Nanobody mutants modelled against DNA polymerase III subunit chi

The target is the chi subunit of DNA polymerase III from Gammaproteobacteria.

Target sequence: MTRIDFYLLSSKHANASERTACRLAEKAYNLRHAIYIHTGSQQRTAQMDNLLWTFRDGSFIPHQMHGQDESHNSPVIIGHQTSPDEELTTHHQLLINLDQTVPSFFSRFERVAEIVSADEQQRQAARERFRFYRERGYELETHELAG

Starting nanobody, numbered sequentially along the chain: QVQLVESGGGLVQAGDSLRLSCAASGRTFKRYFDGWFRQALGKEREFVAVITSRGGRTYYTDSVKGRFTISRDNAKNTVYLQMNSLKPEDTAVYYCARREVTYIPSTGRYDLGEYWGQGTQVTVSS

All structures and all effects of sequence changes described here are computed predictions, not measurements.

Mutant 1 combines Arg31Asn in CDR1 with Leu112Gln in CDR3. In the starting design, Arg31 hydrogen-bonds to target Gln64 and Ser74 and forms a salt bridge with target Glu70, while Leu112 rests against target Tyr29 and Arg32. The mutant outperforms the start in silico and becomes the incumbent, the best design so far. Asn31 hydrogen-bonds to target Ser71, and Gln112 bonds to both the backbone and side chain of target Tyr29. These short polar links may outweigh the lost salt bridge, although neither replacement is tested alone.

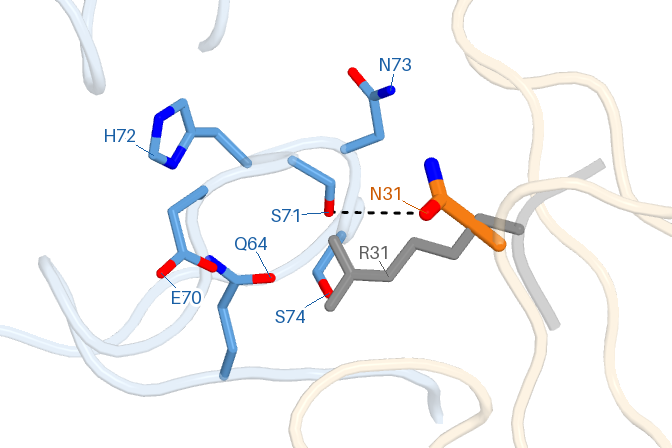
Arg31Asn near target Gln64, Glu70, Ser71, Asn73 and Ser74, with the old side chain in gray, the new one in orange and target residues in blue. The close-ups each come from a single predicted structure, whose polar contacts are dashed; only those that persist from model to model count as bonds in the text.

Mutant 2 carries Phe33Leu, Asp34Glu and Tyr110Lys. Phe33 lies against target Trp53, Phe60 and Pro62, and Asp34 only grazes Phe60. Tyr110 covers target Ala34 and Asn73 to Pro75, and pairs its backbone with that of target Arg32. By the model, this mutant is far less likely to bind, and it is discarded. Leu33 and Glu34 keep their predecessors' partners, but Lys110 hardly reaches the target and the nanobody shifts position. Losing the ring at 110 is the likeliest cause, since a flexible, charged chain is a poor cover for alanine and proline.

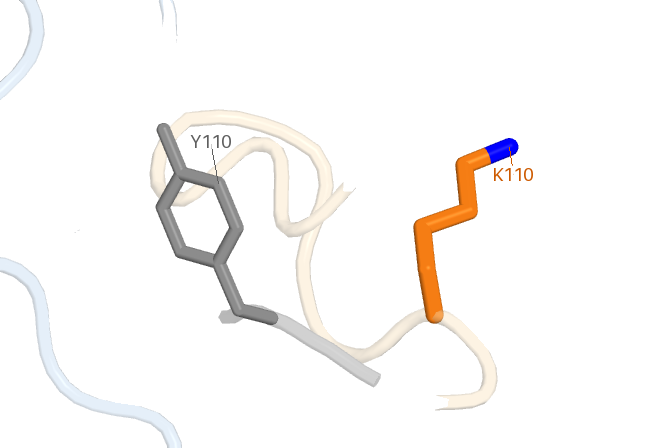
Tyr110Lys, with the old binder superimposed on the new pose and no target residue near enough to be drawn.

Mutant 3 introduces Tyr59Trp, Tyr110Asn and Gln112Tyr. Tyr59, in CDR2, hydrogen-bonds to target Asp49 and leans on Trp53; Tyr110 and Gln112 sit against the target as just described. The combination underperforms the incumbent in silico and is dropped. Trp59 preserves the tyrosine's contacts, whereas Tyr112 trades hydrogen bonds for contact with target Tyr29, Arg32 and Pro75. Asn110 only skims the surface and loses the backbone pairing, which again suggests a need for a large ring there, though the other replacements may contribute.

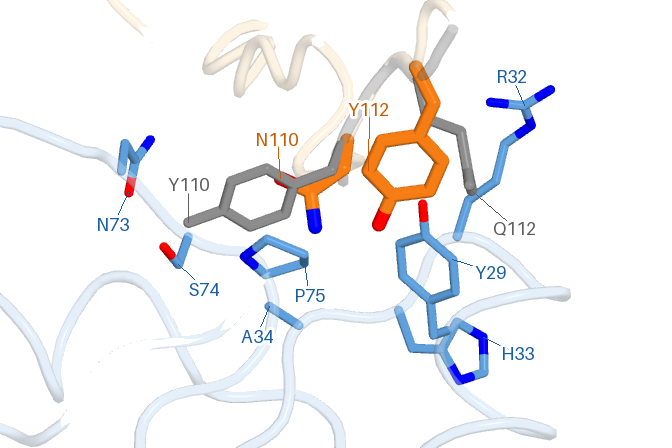
Tyr110Asn and Gln112Tyr beside target Tyr29, Arg32, Ala34 and Pro75.

Mutant 4 has the single CDR3 replacement Arg99Gln. The arginine hydrogen-bonds to target Tyr29 and lies across Phe60 and Pro62. The change is predicted to be helpful and joins the incumbent. Gln99 keeps the Tyr29 bond, still touches Phe60 and Pro62, and adds a bond to the Phe60 backbone. A shorter, neutral side chain is probably easier to bury on this largely nonpolar patch.

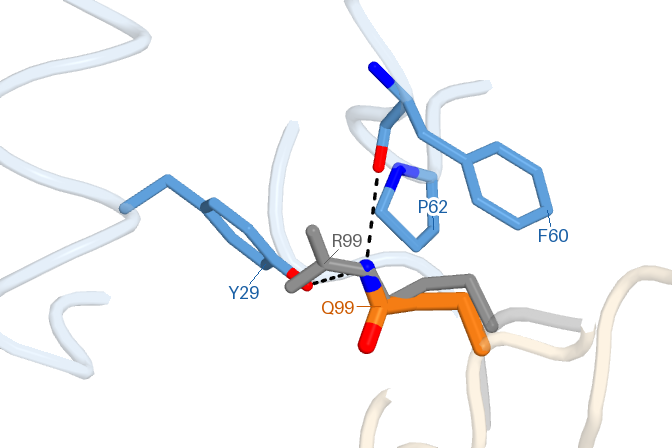
Arg99Gln with target Tyr29, Phe60 and Pro62.

Mutant 5 pairs Arg57Leu with Tyr110Gly. Binder Arg57 touches target Gln68, and Tyr110 still spans target Arg32, Ala34, Ser74 and Pro75. The pair is predicted to be very harmful and is not kept. Leu57 contacts target Gln64 as well as Gln68, but Gly110 retains only a faint contact with Arg32, and binder Gly108 loses its backbone bond to target Gln93. Removing the ring plausibly loosens this whole stretch of CDR3.

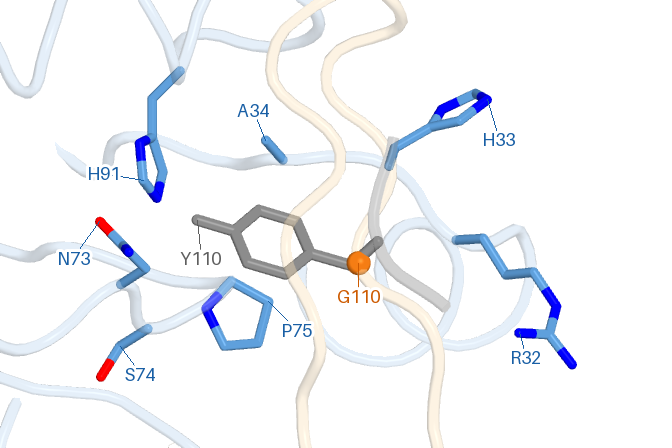
Tyr110Gly among target Arg32, Ala34, Ser74 and Pro75.

Mutant 6 makes the replacement Arg109Lys, at a CDR3 residue that rests against target Arg32 and His33. The model finds it about as likely to bind as the incumbent, which stays. Lys109 touches the same residues with the same charge, so the arginine's guanidinium group appears to offer nothing special.

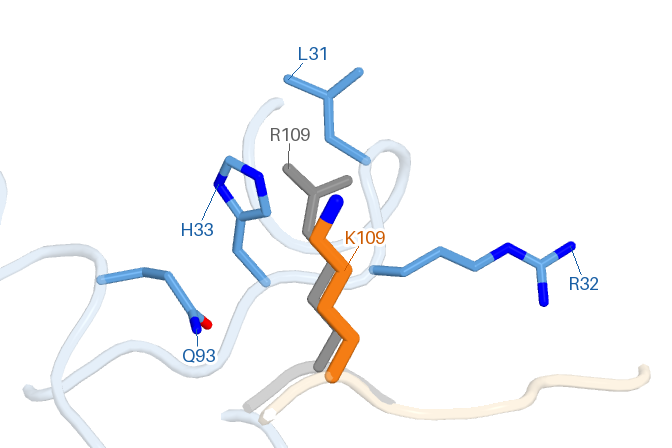
Arg109Lys next to target Arg32, His33 and Gln93.

Mutant 7 brings together Phe33Tyr, Arg109Leu and Tyr110Trp. The outgoing residues contact, respectively, the target's Trp53, Phe60 and Pro62 patch, its Arg32 and His33, and its surface around Ala34 and Pro75. This mutant is more likely to bind, by the model, and all three replacements are carried forward. Tyr33 adds hydrogen bonds to target Ser74 and the His63 backbone. Leu109 removes a positive charge beside target Arg32. Trp110 keeps the backbone pairing with Arg32 and spreads over target Ala34 and Asn73 to Pro75. Each change is chemically plausible, and the gain cannot be assigned to any one.

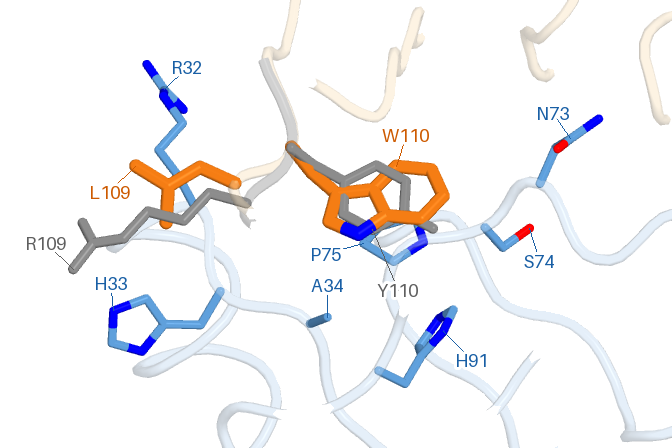
Tyr110Trp and Arg109Leu with target Arg32, Ala34, Asn73, Ser74 and Pro75.

Mutant 8 carries Phe29Ile, Lys30Ser, Tyr33Asp and Arg54Ser. Binder Phe29, Lys30 and Arg54 have no consistent target contact, while Tyr33 has the ring contacts and hydrogen bonds just gained. In silico the mutant outperforms the incumbent and replaces it. Ser54 forms a hydrogen bond to target Asp69, Ile29 and Ser30 stay clear of the target, and Asp33 touches only target Phe60. The contacts do not readily explain the gain, but an aromatic residue at 33 is evidently dispensable in this setting.

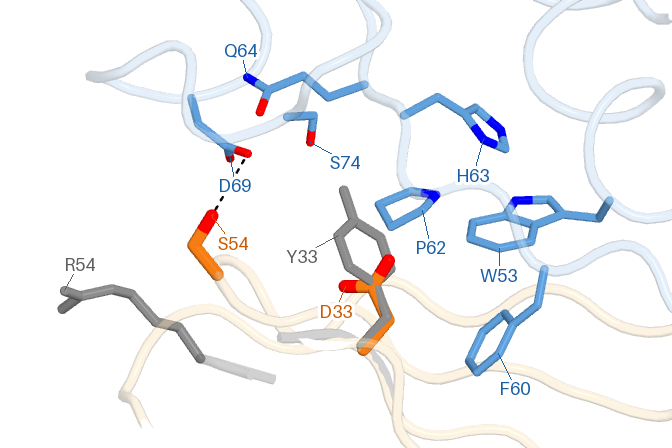
Tyr33Asp and Arg54Ser with target Trp53, Phe60, Pro62 and Asp69.

Mutant 9 combines Ala97Leu and Gln112His. Ala97 touches target Phe60, and Gln112 lies against target Tyr29 and bonds to its backbone. The pair is predicted to be helpful and passes into the incumbent. Leu97 offers Phe60 a larger nonpolar surface, and His112 sits against target Tyr29 and Arg32. Hydrogen bonds to Tyr29 from binder positions 99 and 112 disappear, as does one between the backbones of binder Arg45 and target Gly58. Closer packing may therefore matter more here than these bonds.

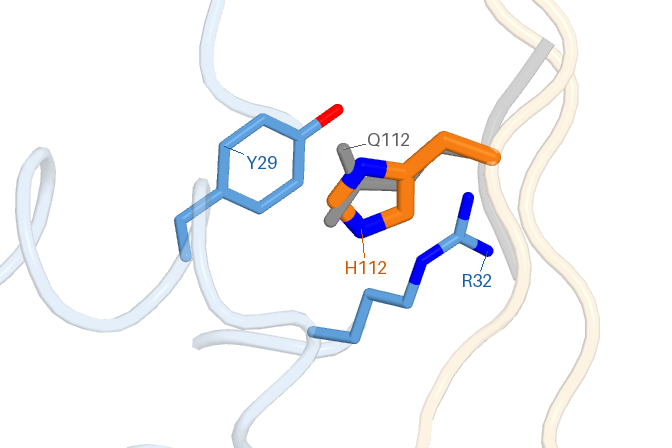
Gln112His beside target Tyr29 and Arg32.

Mutant 10 tests Leu109Tyr, where the leucine contacts only target Arg32. The replacement is predicted to be harmless but no help, and Leu109 is retained. The tyrosine also reaches target His33 and Gln93, yet extra contact at this seemingly tolerant position brings no evident benefit.

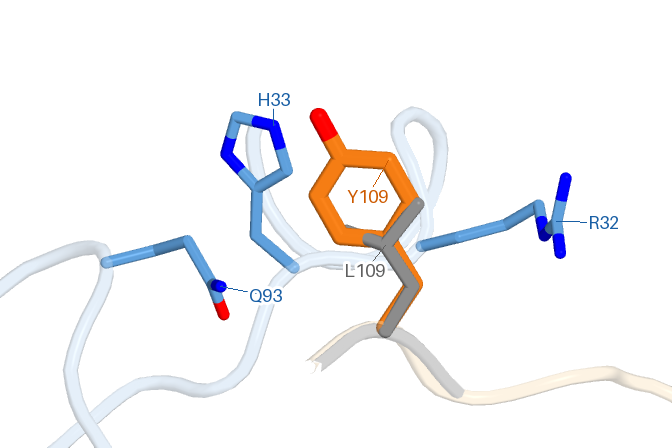
Leu109Tyr with target Arg32, His33 and Gln93.

Mutant 11 joins Gln99Val to Leu109Gln. Gln99 now contacts target Phe60 and Pro62 without hydrogen bonds, and Leu109 touches target Arg32. The mutant is level with the incumbent in silico and is not adopted. Both new residues keep the same partners. Since valine appears to serve as well as glutamine, the earlier gain at 99 may owe more to removing arginine than to adding a hydrogen bond.

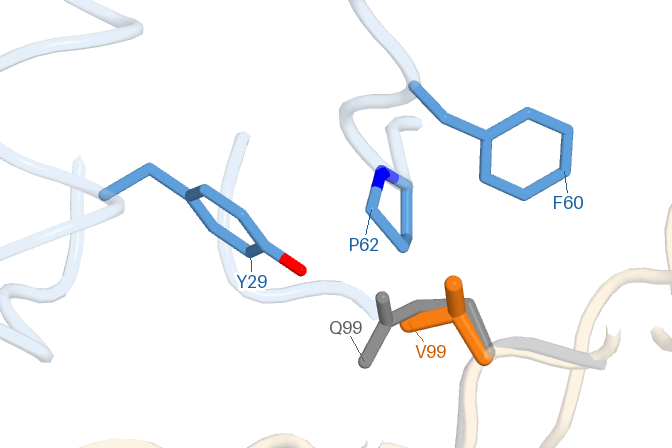
Gln99Val with target Tyr29, Phe60 and Pro62.

Mutant 12 consists of His112Trp, replacing the ring that lies against target Tyr29 and Arg32. By the model it is less likely to bind, so histidine stays. Trp112 touches Tyr29 and bonds to its backbone, and its own backbone bonds to Arg32, while binder Tyr59 loses contact with target Asn50. These contacts do not account for the decline, though the indole may be too bulky for the site.

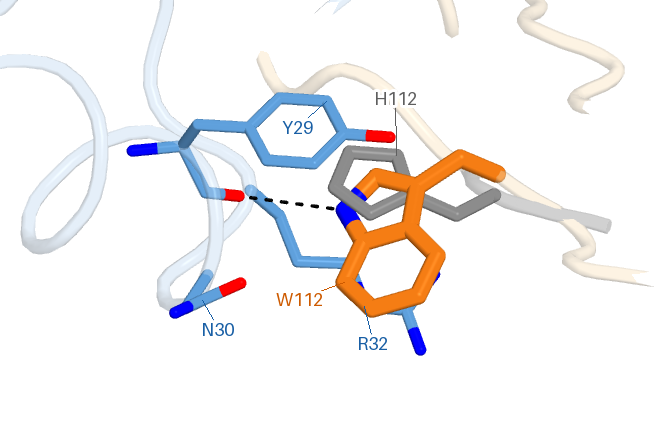
His112Trp near target Tyr29, Asn30 and Arg32.

Mutant 13 introduces Gly35Tyr in CDR1, where the glycine only just reaches target Phe60. It underperforms the incumbent by a wide margin in silico and is set aside. Tyr35 presses against target Trp53 and Phe60, but binder Asp33 loses both of those contacts and binder Phe47 loses its backbone bond to target Asp57. The glycine probably leaves room for the target's aromatic rings, and filling that space disturbs the surrounding fit.

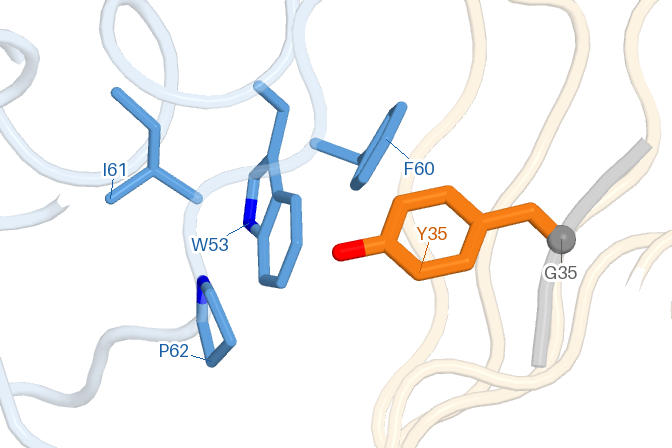
Gly35Tyr with target Trp53, Phe60 and Pro62.

Mutant 14 makes the replacement Gly108Tyr, at a residue whose backbone hydrogen-bonds to target Gln93. Predicted binding is essentially unchanged, and the incumbent stands. Tyr108 keeps the bond and adds contact with target His92. This glycine apparently has space beside it, and its backbone interaction is indifferent to the added ring.

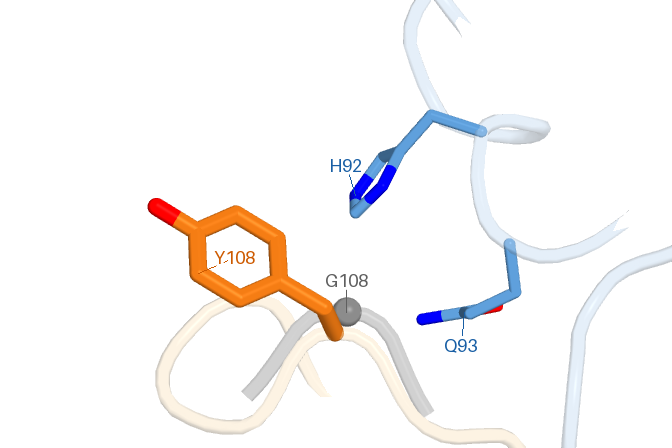
Gly108Tyr beside target His92 and Gln93.

Mutant 15 carries Asp33Tyr, Leu97Ala, Gln99Asp and His112Arg. Asp33, Leu97 and Gln99 all touch target Phe60, with Asp33 also reaching Trp53 and Gln99 reaching Pro62; His112 contacts target Tyr29 and Arg32. The set is predicted to be strongly harmful and is discarded. Tyr33 regains its hydrogen bonds, Asp99 bonds to target Tyr29 and Arg112 to target Asn30, but binder Phe47 loses its backbone bond to target Asp57. Tyr33 and Ala97 both appeared in earlier incumbents, so suspicion falls on burying a carboxylate by Phe60 and placing a positive charge near Arg32. Neither is isolated, and undoing earlier replacements may also count.

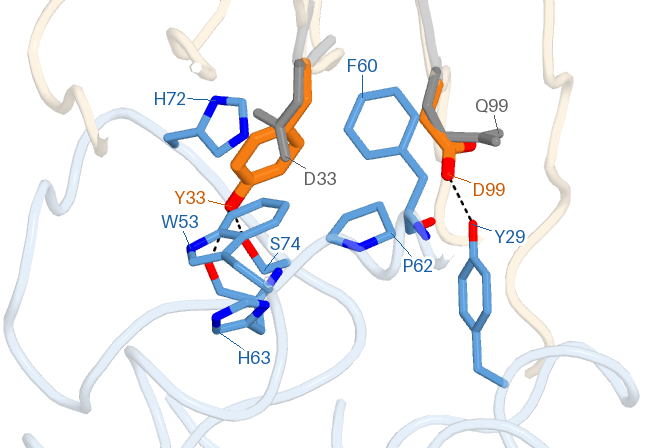
Asp33Tyr and Gln99Asp with target Tyr29, Trp53, Phe60, Pro62, His63 and Ser74.

The best design overall is mutant 9, which has a confidently modelled interface and is predicted to be far more likely to bind than the start. It differs from the start by Phe29Ile, Lys30Ser, Arg31Asn, Phe33Asp, Arg54Ser, Ala97Leu, Arg99Gln, Arg109Leu, Tyr110Trp and Leu112His.

Final sequence: QVQLVESGGGLVQAGDSLRLSCAASGRTISNYDDGWFRQALGKEREFVAVITSSGGRTYYTDSVKGRFTISRDNAKNTVYLQMNSLKPEDTAVYYCLRQEVTYIPSTGLWDHGEYWGQGTQVTVSS

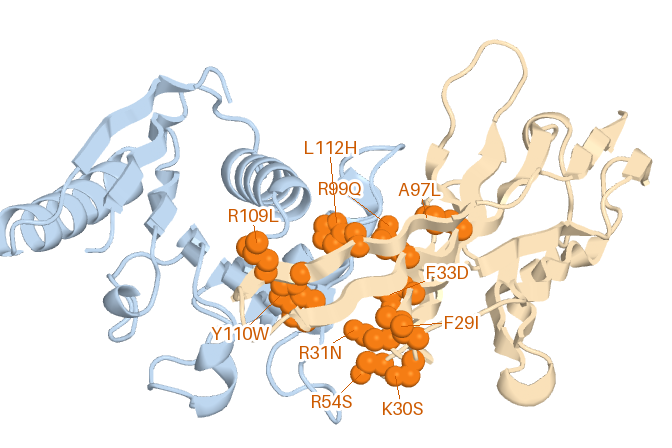
The final complex, with the target in pale blue, the binder in pale orange and side chains that differ from the start as orange spheres.

The predictions favor a binder that covers two regions of this target. The patch formed by target Trp53, Phe60 and Pro62 is met by binder Phe37, Phe47, Val50, Tyr59, Leu97 and Val101, which suggests a need for nonpolar and aromatic side chains. Beside it, the model prefers glycine at binder position 35 and a modest, uncharged residue such as glutamine or valine at 99, and it accepts aspartate at 33. The surface around target Arg32, Ala34, Ser74 and Pro75 appears to want tyrosine or tryptophan at binder position 110, backbone-paired with Arg32. Next to it, binder Asp111 forms a salt bridge with Arg32, and histidine suits position 112. At the rim, the favored design has binder Asn31 and Ser54 hydrogen-bonded to target Asn73 and Asp69, while binder positions 108 and 109 tolerate varied side chains.

The predictions argue against tyrosine at binder position 35, tryptophan at 112 and arginine at 99. On evidence from combined replacements, they also disfavor losing the ring at 110 and, more tentatively, aspartate at 99 or arginine at 112. Added contacts alone are a poor guide to a better prediction against this target.